# Side-chain swaps in an antibody Fv against Gar1

The target was the H/ACA RNA-protein complex protein Gar1, from the TACK group.

Target sequence: MSPRLVFNWVIVAILRRIGKILSAVPSGHFLASAEHVPKLGTLLFSSSGKELGRVEDVLGPVSSPFLLVRPHSNSVLPGAQLFVKRGRASERRNKIG

Starting Fv: VH: EVKLLESGGGLVQPGGSLKLSCAASGFTFSDYYMNWVRQAPGKGLEWIGEIDPEGSTINYTPSLKDKFIISRDNAKNTLYLQMIKVRSEDTALYYCVREDDWTDALESWGQGTLVTVSA VL: QAVVTQESALTTSPGETVTLTCRSSTGAVTYKNYANWVQEKPDHLFTGLIGGTINRMPGVPARFSGSLIGDKAALTITGAQTEDEAIYFCALEYNKNLVFGGGTKLTVL

Backbone model:
């Protein structure tokens, strides 16, 4: 059994896929596709839980919404999958990593 | 199965106080935003307020801010609504509502507890 | 203070497409109002259908969809069924405060 699995006092958020990076835009933001419309300011993570950025705006038609992402990392590639952390754990103050 | 059970309603005189409870089960209560909503007889729905998972941030309908106190006890899986100096217009069914953390929908509702304010 | 307005009643038939609307007194409804749709069936049985304008709850039939149409939020039922007869409330968010509309009674004949 992993020591992390018995560390119940450290909250580990469940990552749920919300979309993927499509391209960089001239303002230094990223454009991403989305399957759900999150609230503005929602933190976005990689599949490994690395914080990549936050939702700046929601654009496009309702059938194909796009997110404008304010990056917190320089290492984001087109096709990279985006995740949100669920519940209050996604805003946990004592993050690991 | 998500279950929300409101209690503590009843007859109360104008100017009185009443504390409503909502017992939650079937989910991890401490992970969710919780809401109170009321429905006066023959009227539509009125949002009272919400409380974040930790109980640290509470938002109210501005006109109701001084009439109600929302709190939660995550150890007891219970949401509370303290009603202060009730008036006849506070007569309503009071609902406990769980907000879904994926869709933001007001997904699960209790059956409500009736508060009747009468002299 | 914002007022949220819905049709008071609509009638449709099984198999038809019907659209319920949700208007804001403050201007056009956008994604930033996070439109929320709730169904009330007899004896105060409330169920959330949609949040964040378009985000359908798992288990809600695919015939229910949320959108923005013109300056309003909308709930569209594509291929209405008799069990969809209910009262539908929308709610719009303003500065973290939620305001309900008056509800639309949908009759399916």
């Amino acid at each position: 059994m992993s020591p992390r699995l018995v560390f119940n006092w450290v909250i580990v958020a469940i990552l749920r896929r919300i979309g993927k990076i499509l391209s960089a835009v001239p303002s230094g933001h990223f454009l991403a596709s989305a399957e759900h419309v999150p609230k503005l300011g929602t933190l976005l993570f990689s599949s490994s839980g690395k914080e990549l950025g936050r939702v700046e705006d929601v654009l496009g038609p309702v059938s194909s919404p796009f997110l404008l992402v304010r990056p917190h990392s320089n290492s984001v590639l087109p096709g990279a999958q985006l995740f949100v952390k669920r519940g209050r754990a996604s805003e946990r103050r004592n993050k690991i990593g | 199965e998500v279950k929300l059970l409101e209690s503590g309603g009843g007859l109360v005189q104008p100017g009185g106080s009443l504390k409503l409870s909502c017992a939650a089960s079937g989910f991890t209560f401490s992970d969710y935003y919780m809401n109170w909503v009321r429905q006066a007889p023959g009227k539509g729905l009125e949002w009272i307020g919400e409380i974040d998972p930790e109980g640290s941030t509470i938002n109210y309908t501005p006109s109701l801010k001084d009439k109600f106190i929302i709190s939660r006890d995550n150890a007891k899986n219970t949401l509370y609504l303290q009603m202060i100096k009730v008036r006849s217009e506070d007569t309503a069914l009071y609902y406990c509502v769980r907000e879904d953390d994926w869709t933001d929908a007001l997904e699960s509702w209790g059956q409500g507890t009736l508060v009747t304010v009468s002299a | 203070q914002a007022v949220v307005t819905q049709e008071s009643a609509l009638t449709t038939s099984p198999g038809e497409t019907v659209t319920l609307t949700c208007r804001s007194s403050t201007g056009a409804v956008t994604y930033k109002n996070y439109a929320n749709w709730v169904q009330e069936k007899p004896d105060h049985l409330f169920t959330g259908l949609i949040g964040g304008t378009i985000n359908r709850m798992p288990g809600v039939p695919a015939r229910f969809s949320g959108s923005l149409i013109g300056d309003k939020a909308a709930l569209t039922i594509t291929g209405a069924q008799t069990e969809d007869e209910a009262i539908y409330f929308c709610a719009l968010e303003y500065n973290k405060n939620l305001v309900f509309g008056g509800g639309t009674k949908l009759t399916v004949l």

Every structure and outcome here was computed, by predicting the complex and assessing its interface, and none was measured.

## H:p.Asp101Pro and L:p.Ile54Thr

The first variant put proline at H:Asp101 and threonine at L:Ile54 (H: and L: mark the heavy and light chains, each numbered sequentially; unprefixed residues are Gar1's). In CDR-H3, the aspartate had hydrogen-bonded to the Gly87 backbone. In CDR-L2, the isoleucine had rested against Val37 and Val62.

The predicted effect was strongly negative, and the starting design stayed. No reliable binding position emerged. Proline could not have made that side-chain bond, and threonine offered the valines less nonpolar surface, so either swap may have hurt.

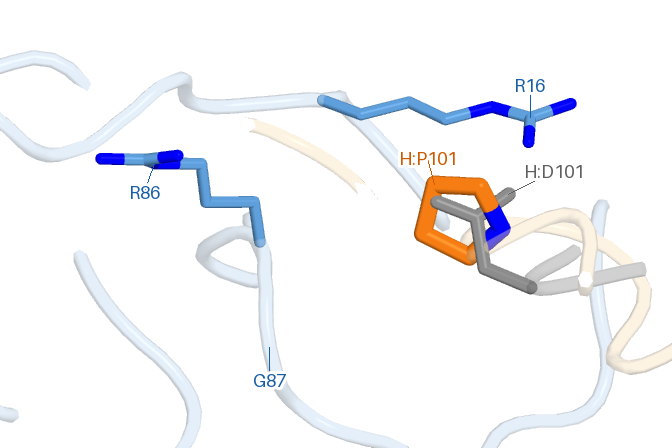
H:p.Asp101Pro is shown near Arg16, Arg86 and Gly87, with the old side chain gray, the new one orange and target residues blue. In every panel, a dashed line is a polar contact in that particular model; the description keeps to bonds found in a majority of the models.

## H:p.Glu54Asp, L:p.Lys32Glu and L:p.Glu93Tyr

This variant shortened H:Glu54, which grazed Arg88, and reversed the charge of L:Lys32, which lay against Leu40. Tyrosine replaced L:Glu93, the CDR-L3 salt-bridge partner of Lys39.

It was predicted to bind much worse than the start and could not be placed with confidence. Removing a countercharge for Lys39 was one plausible cause.

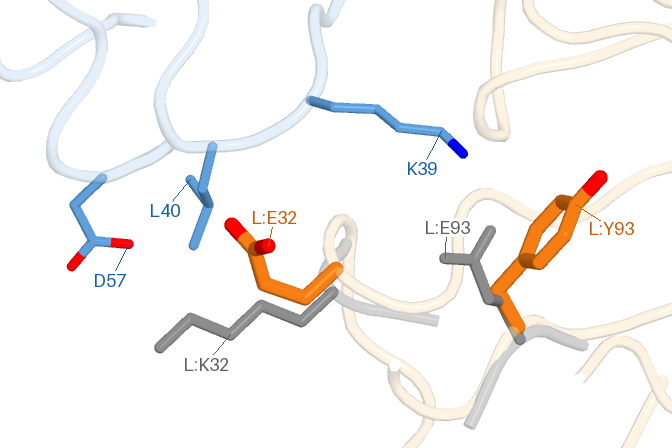
L:p.Glu93Tyr and L:p.Lys32Glu are overlaid on the earlier pose beside Lys39, Leu40 and Asp57.

## H:p.Pro53Thr, L:p.Tyr34Phe and L:p.Gly52Glu

In CDR-L1, L:Tyr34 leaned on Lys39 and hydrogen-bonded to the Leu40 backbone. It became phenylalanine, while threonine replaced H:Pro53, which had no steady contact, and glutamate replaced L:Gly52, which brushed Val37.

Predicted affinity was far lower than at the start, and the pose was uncertain. The missing hydroxyl may have mattered, as may a new charge beside a valine.

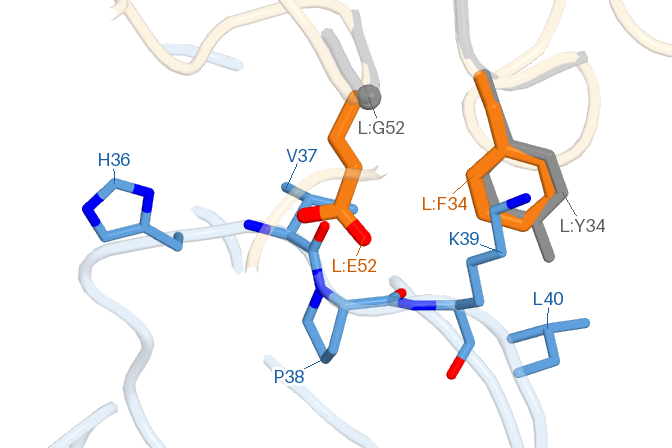
L:p.Tyr34Phe and L:p.Gly52Glu are superimposed on the earlier pose near Val37, Lys39 and Leu40.

## H:p.Glu54Arg and L:p.Tyr34Glu

Next, glutamate replaced the L:Tyr34 ring beside Lys39 and Leu40, and arginine replaced H:Glu54 at the fringe of Arg88.

The pair was predicted to be deleterious, so the start remained the best design so far. No dependable structure resulted. An acid might have attracted Lys39, but probably could not reproduce the ring's packing and reach.

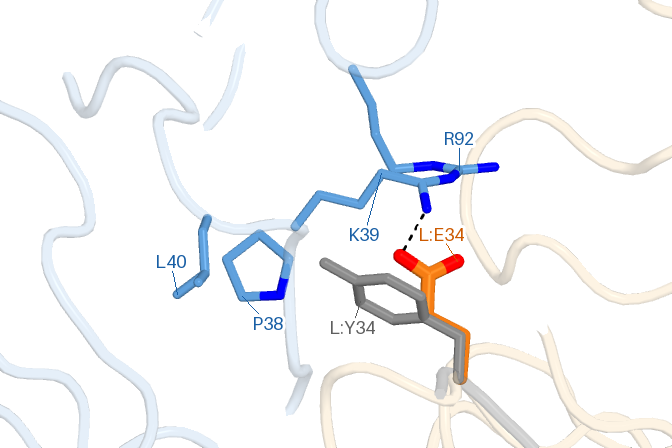
L:p.Tyr34Glu appears with Pro38, Lys39, Leu40 and Arg92.

## H:p.Thr57Leu and L:p.Gly52Ile

Here two small residues became larger and hydrophobic. H:Thr57 in CDR-H2 had no lasting partner, and L:Gly52 in CDR-L2 only skimmed Val37.

The modelled interface improved, and both swaps were carried forward. H:Leu57 reached Lys95, and L:Ile52 settled against Pro38 and Lys39. Salt bridges appeared from H:Glu54 to Arg92 and from H:Asp101 to Arg86, although L:Tyr31 lost its packing and backbone hydrogen bond with Val62. Filling unused space probably helped, but neither swap could be credited alone.

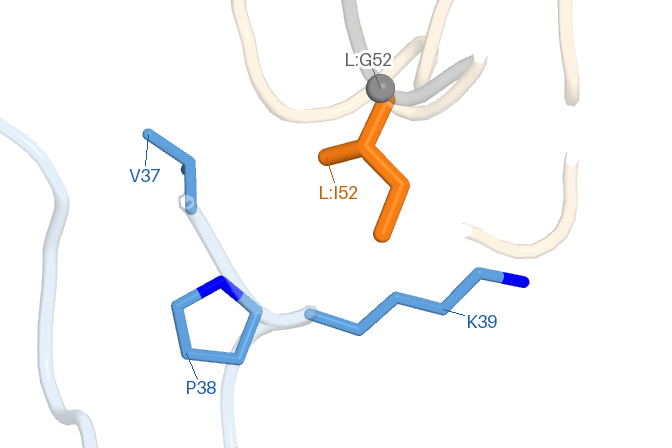
L:p.Gly52Ile is shown beside Val37, Pro38 and Lys39.

## H:p.Leu57Thr, H:p.Asp101Glu and L:p.Ile52Gly

This variant reverted H:Leu57, which touched Lys95, and L:Ile52, which touched Pro38 and Lys39. It also lengthened H:Asp101, then salt-bridged to Arg16 and Arg86.

It was predicted to bind worse than the best design so far and was dropped. The pose shifted, restoring the contacts of L:Tyr31 with Val62 and a hydrogen bond from H:Trp102 to His36. However, the reverted positions lost their packing, and H:Glu54 lost Arg92. H:Glu101 touched Arg86 and bonded to the Gly87 backbone without forming salt bridges. The reversions alone might have explained the decline.

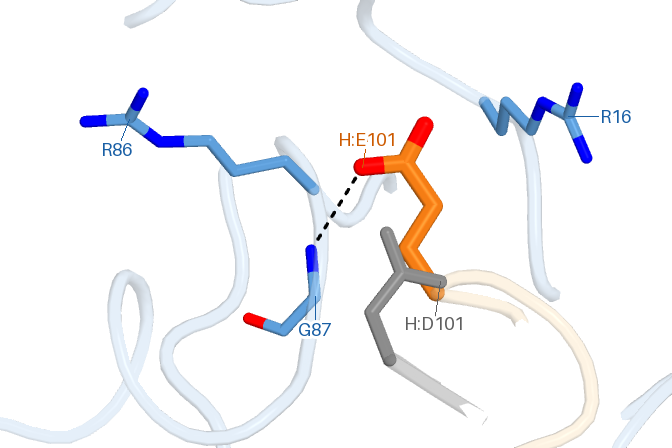
H:p.Asp101Glu is drawn with Arg16, Arg86 and Gly87.

## H:p.Ser30Thr and L:p.Tyr34His

Threonine replaced H:Ser30, a CDR-H1 residue scarcely touching Arg88. Histidine replaced L:Tyr34, still lying on Lys39 and bonded to the Leu40 backbone.

The predicted effect was sharply negative, and neither swap was kept. The binding position was unresolved, but histidine may have been too short to reach where the tyrosine hydroxyl had.

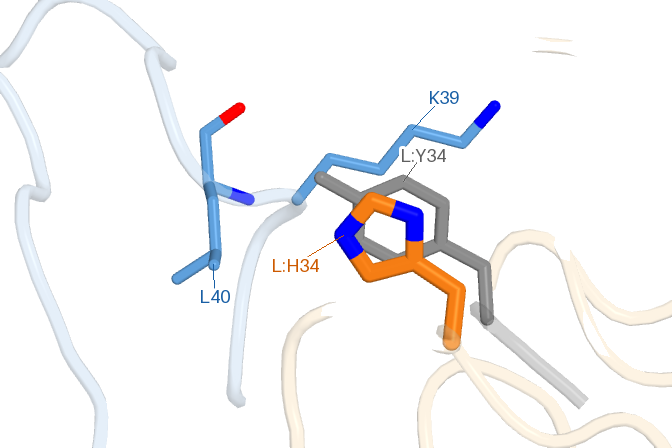
L:p.Tyr34His appears next to Lys39 and Leu40.

## L:p.Asn55Thr

A single swap put threonine at L:Asn55 in CDR-L2, where asparagine had hydrogen-bonded to the Val37 backbone.

Predicted affinity was higher, making this the best design so far. L:Thr55 both packed against His36 and hydrogen-bonded to it, a pairing that plausibly suited its methyl and hydroxyl groups. As the pose shifted, H:Trp102 met Arg86, H:Asp104 formed a salt bridge with Arg92, and L:Tyr31 regained its bond to the Val62 backbone. H:Glu54 lost Arg92, and L:Ile52 lost Pro38. The gain belonged to this swap, though perhaps partly through those rearrangements.

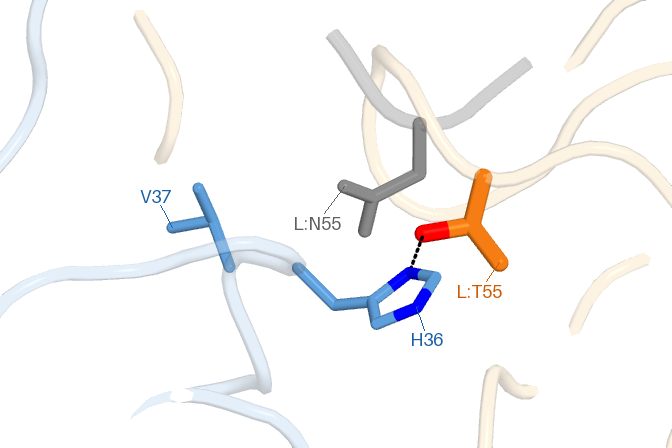
L:p.Asn55Thr is shown with His36 and Val37.

## L:p.Tyr31Phe, L:p.Ile52Met and L:p.Lys96Glu

In CDR-L1, L:Tyr31 nestled among Val37, Val58, Val62 and Pro65 and bonded to the Val62 backbone. It became phenylalanine, while methionine replaced L:Ile52 against Lys39 and glutamate replaced L:Lys96 against Gar1's Ile96.

The combination was predicted to be highly deleterious and was discarded. With no trustworthy pose, the cause stayed open, but the hydroxyl may have anchored the ring on its hydrophobic patch.

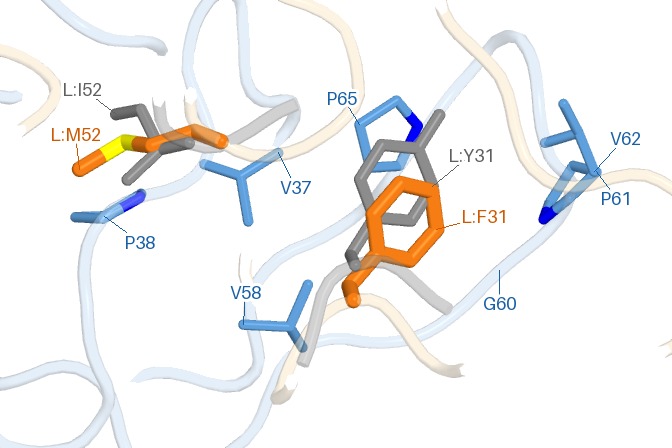
L:p.Tyr31Phe and L:p.Ile52Met are drawn near Val37, Pro38, Val58, Val62 and Pro65.

## H:p.Asp31Ser, H:p.Asp104Glu and L:p.Tyr34Val

Serine replaced H:Asp31, which brushed Gly87, and glutamate lengthened H:Asp104, the CDR-H3 salt-bridge partner of Lys39 and Arg92. Valine took the place of L:Tyr34 beside Lys39 and Leu40.

Predicted affinity fell far below that of the best design so far, and no convincing pose was found. Disturbing the acid and the ring around Lys39 together was probably costly. Every replacement of L:Tyr34 had accompanied a decline, though always alongside other swaps.

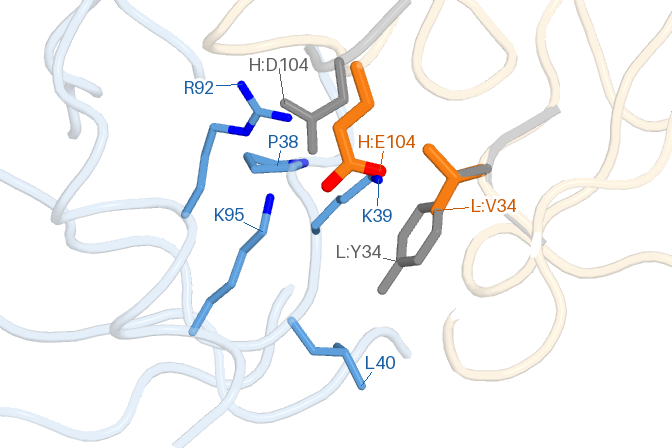
H:p.Asp104Glu and L:p.Tyr34Val are laid onto the earlier pose near Lys39, Leu40 and Arg92.

## H:p.Tyr33Phe and H:p.Pro53Asn

This variant removed the hydroxyl of H:Tyr33, which rested on Arg92 from CDR-H1. Asparagine replaced H:Pro53, a CDR-H2 residue without a steady partner.

The pair was predicted to be roughly neutral and was not carried forward. H:Phe33 lay against Ala89 and Arg93, and H:Asn53 also met Ala89. The new contacts apparently did about as much as the old.

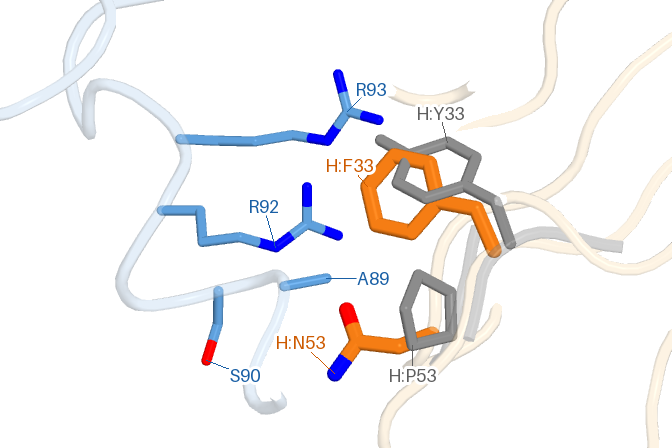
H:p.Tyr33Phe and H:p.Pro53Asn appear with Ala89, Ser90, Arg92 and Arg93.

## H:p.Tyr33Val and H:p.Trp102Tyr

Valine replaced H:Tyr33 beside Arg92. Tyrosine replaced H:Trp102, whose CDR-H3 ring contacted Arg16, Ile18, His36, Val84 and Arg86.

The variant was predicted to bind far worse and was set aside. Its placement was unreliable. A hydroxyl near Ile18 and Val84 may have been unfavorable, or losing the H:Tyr33 ring may have done the damage.

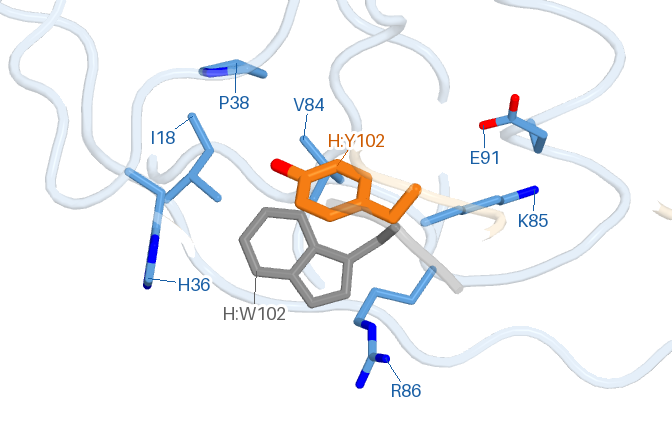
H:p.Trp102Tyr is shown among Ile18, His36, Val84 and Arg86.

## H:p.Tyr33Trp and L:p.Lys32Arg

Both side chains grew here. H:Tyr33 had leaned on Arg92, while L:Lys32 in CDR-L1 had stretched across Leu40 and Val58 and formed a salt bridge with Asp57.

The modelled interface deteriorated greatly, leaving the best design so far unchanged. In a shifted pose, H:Trp33 only grazed Arg93. L:Arg32 kept Leu40 and Asp57 but lost Val58, and H:Asp104 gained a salt bridge to Arg93. Extra bulk may have spoiled the fit, but the contacts did not explain so large a drop.

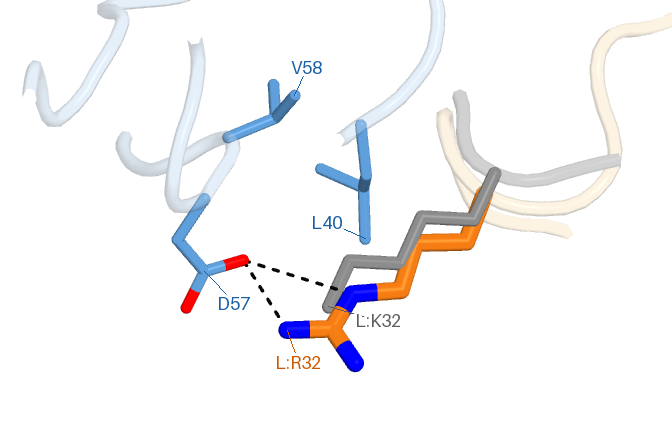
L:p.Lys32Arg is drawn beside Leu40, Asp57 and Val58.

## H:p.Asp31Asn, H:p.Glu99Arg and L:p.Glu93Pro

Three acids were exchanged. H:Asp31 had only faint contact with Gly87, whereas H:Glu99 in CDR-H3 formed a salt bridge with Arg92, and L:Glu93 formed one with Lys39.

Predicted affinity was much lower, and the swaps were dropped. No clear pose emerged. Removing negative charge and adding arginine opposite a basic surface probably hurt, and proline may also have distorted CDR-L3.

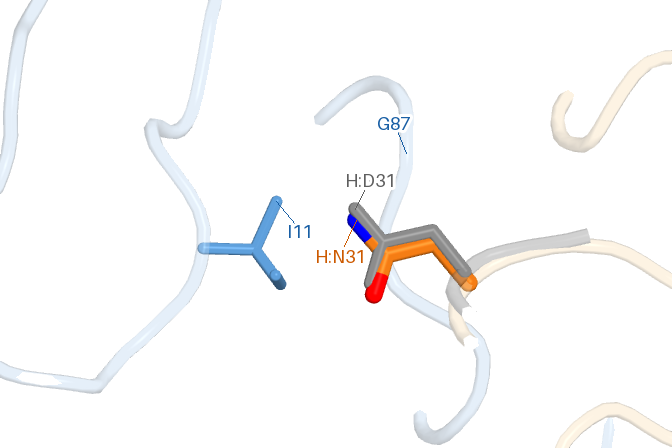
H:p.Asp31Asn is overlaid on the earlier pose near Ile11 and Gly87.

## H:p.Leu57Tyr, H:p.Asp101Trp and H:p.Trp102Phe

Tyrosine replaced H:Leu57, by then only brushing Ile96. Tryptophan replaced H:Asp101, which lay against Arg86 and Gly87, salt-bridging the former and sharing a backbone-to-backbone hydrogen bond with the latter. Phenylalanine replaced H:Trp102 among Arg16, Ile18, His36, Val84 and Arg86.

The predicted effect was positive, and all three swaps were kept. H:Trp101 spread over Ile14, Arg16, Val84, Lys85 and Arg86, and H:Phe102 retained the old ring's partners except Arg86. H:Tyr57 made no steady contact. With a shift in pose, H:Tyr32 gained a hydrogen bond to Arg86, while L:Ile52 left Lys39 and L:Lys96 left Ile96. The adjacent rings probably covered more nonpolar surface, including the stems of basic side chains, though no swap's share was isolated.

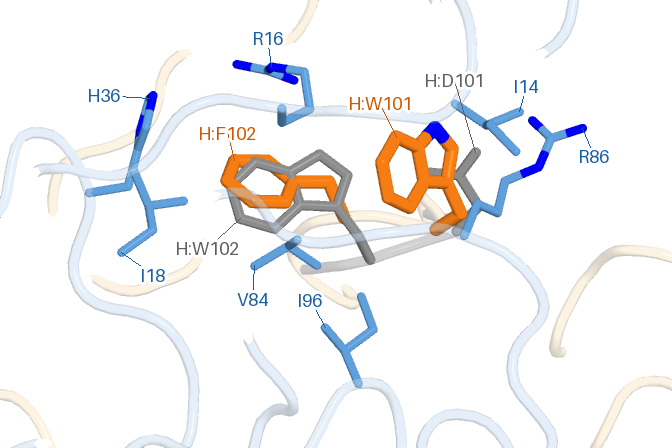
H:p.Trp102Phe and H:p.Asp101Trp appear with Ile14, Arg16, Ile18, His36, Val84 and Arg86.

## H:p.Thr57Tyr, H:p.Asp101Trp, H:p.Trp102Phe, L:p.Gly52Ile and L:p.Asn55Thr together

That last variant was the best overall. With these five differences from the start, it was predicted to bind far better, through a confidently modelled interface.

Final Fv: VH: EVKLLESGGGLVQPGGSLKLSCAASGFTFSDYYMNWVRQAPGKGLEWIGEIDPEGSYINYTPSLKDKFIISRDNAKNTLYLQMIKVRSEDTALYYCVREDWFTDALESWGQGTLVTVSA VL: QAVVTQESALTTSPGETVTLTCRSSTGAVTYKNYANWVQEKPDHLFTGLIGITITRMPGVPARFSGSLIGDKAALTITGAQTEDEAIYFCALEYNKNLVFGGGTKLTVL

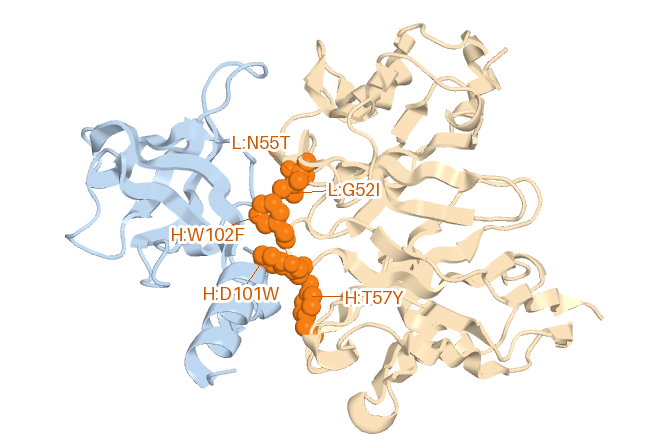
The whole final complex shows Gar1 in pale blue, the Fv in pale orange and the side chains that differ from the start as orange spheres.

For Gar1, the predictions favored aromatic side chains at H:Trp101 and H:Phe102, covering the patch around Ile14, Arg16, Ile18 and Val84, and a small polar residue, L:Thr55, against His36. They favored keeping L:Tyr31 and L:Tyr34, whose rings packed while their hydroxyls could reach the target backbone. Complementary charges completed the interface: H:Asp104 and L:Glu93 at Lys39, H:Asp31 at Arg86, and L:Lys32 at Asp57. H:Tyr32 also held Arg86, and framework L:Leu68 covered Val62. Hydrophobic bulk at H:57 and L:52 helped jointly along the way, although those contacts did not last.

The predictions disfavored variants that replaced either light-chain tyrosine, disturbed the acids around Lys39, altered L:Lys32, or placed proline at H:101, tyrosine at H:102, or valine or tryptophan at H:33. Each of those swaps came with others, so they marked risks to avoid rather than isolated causes.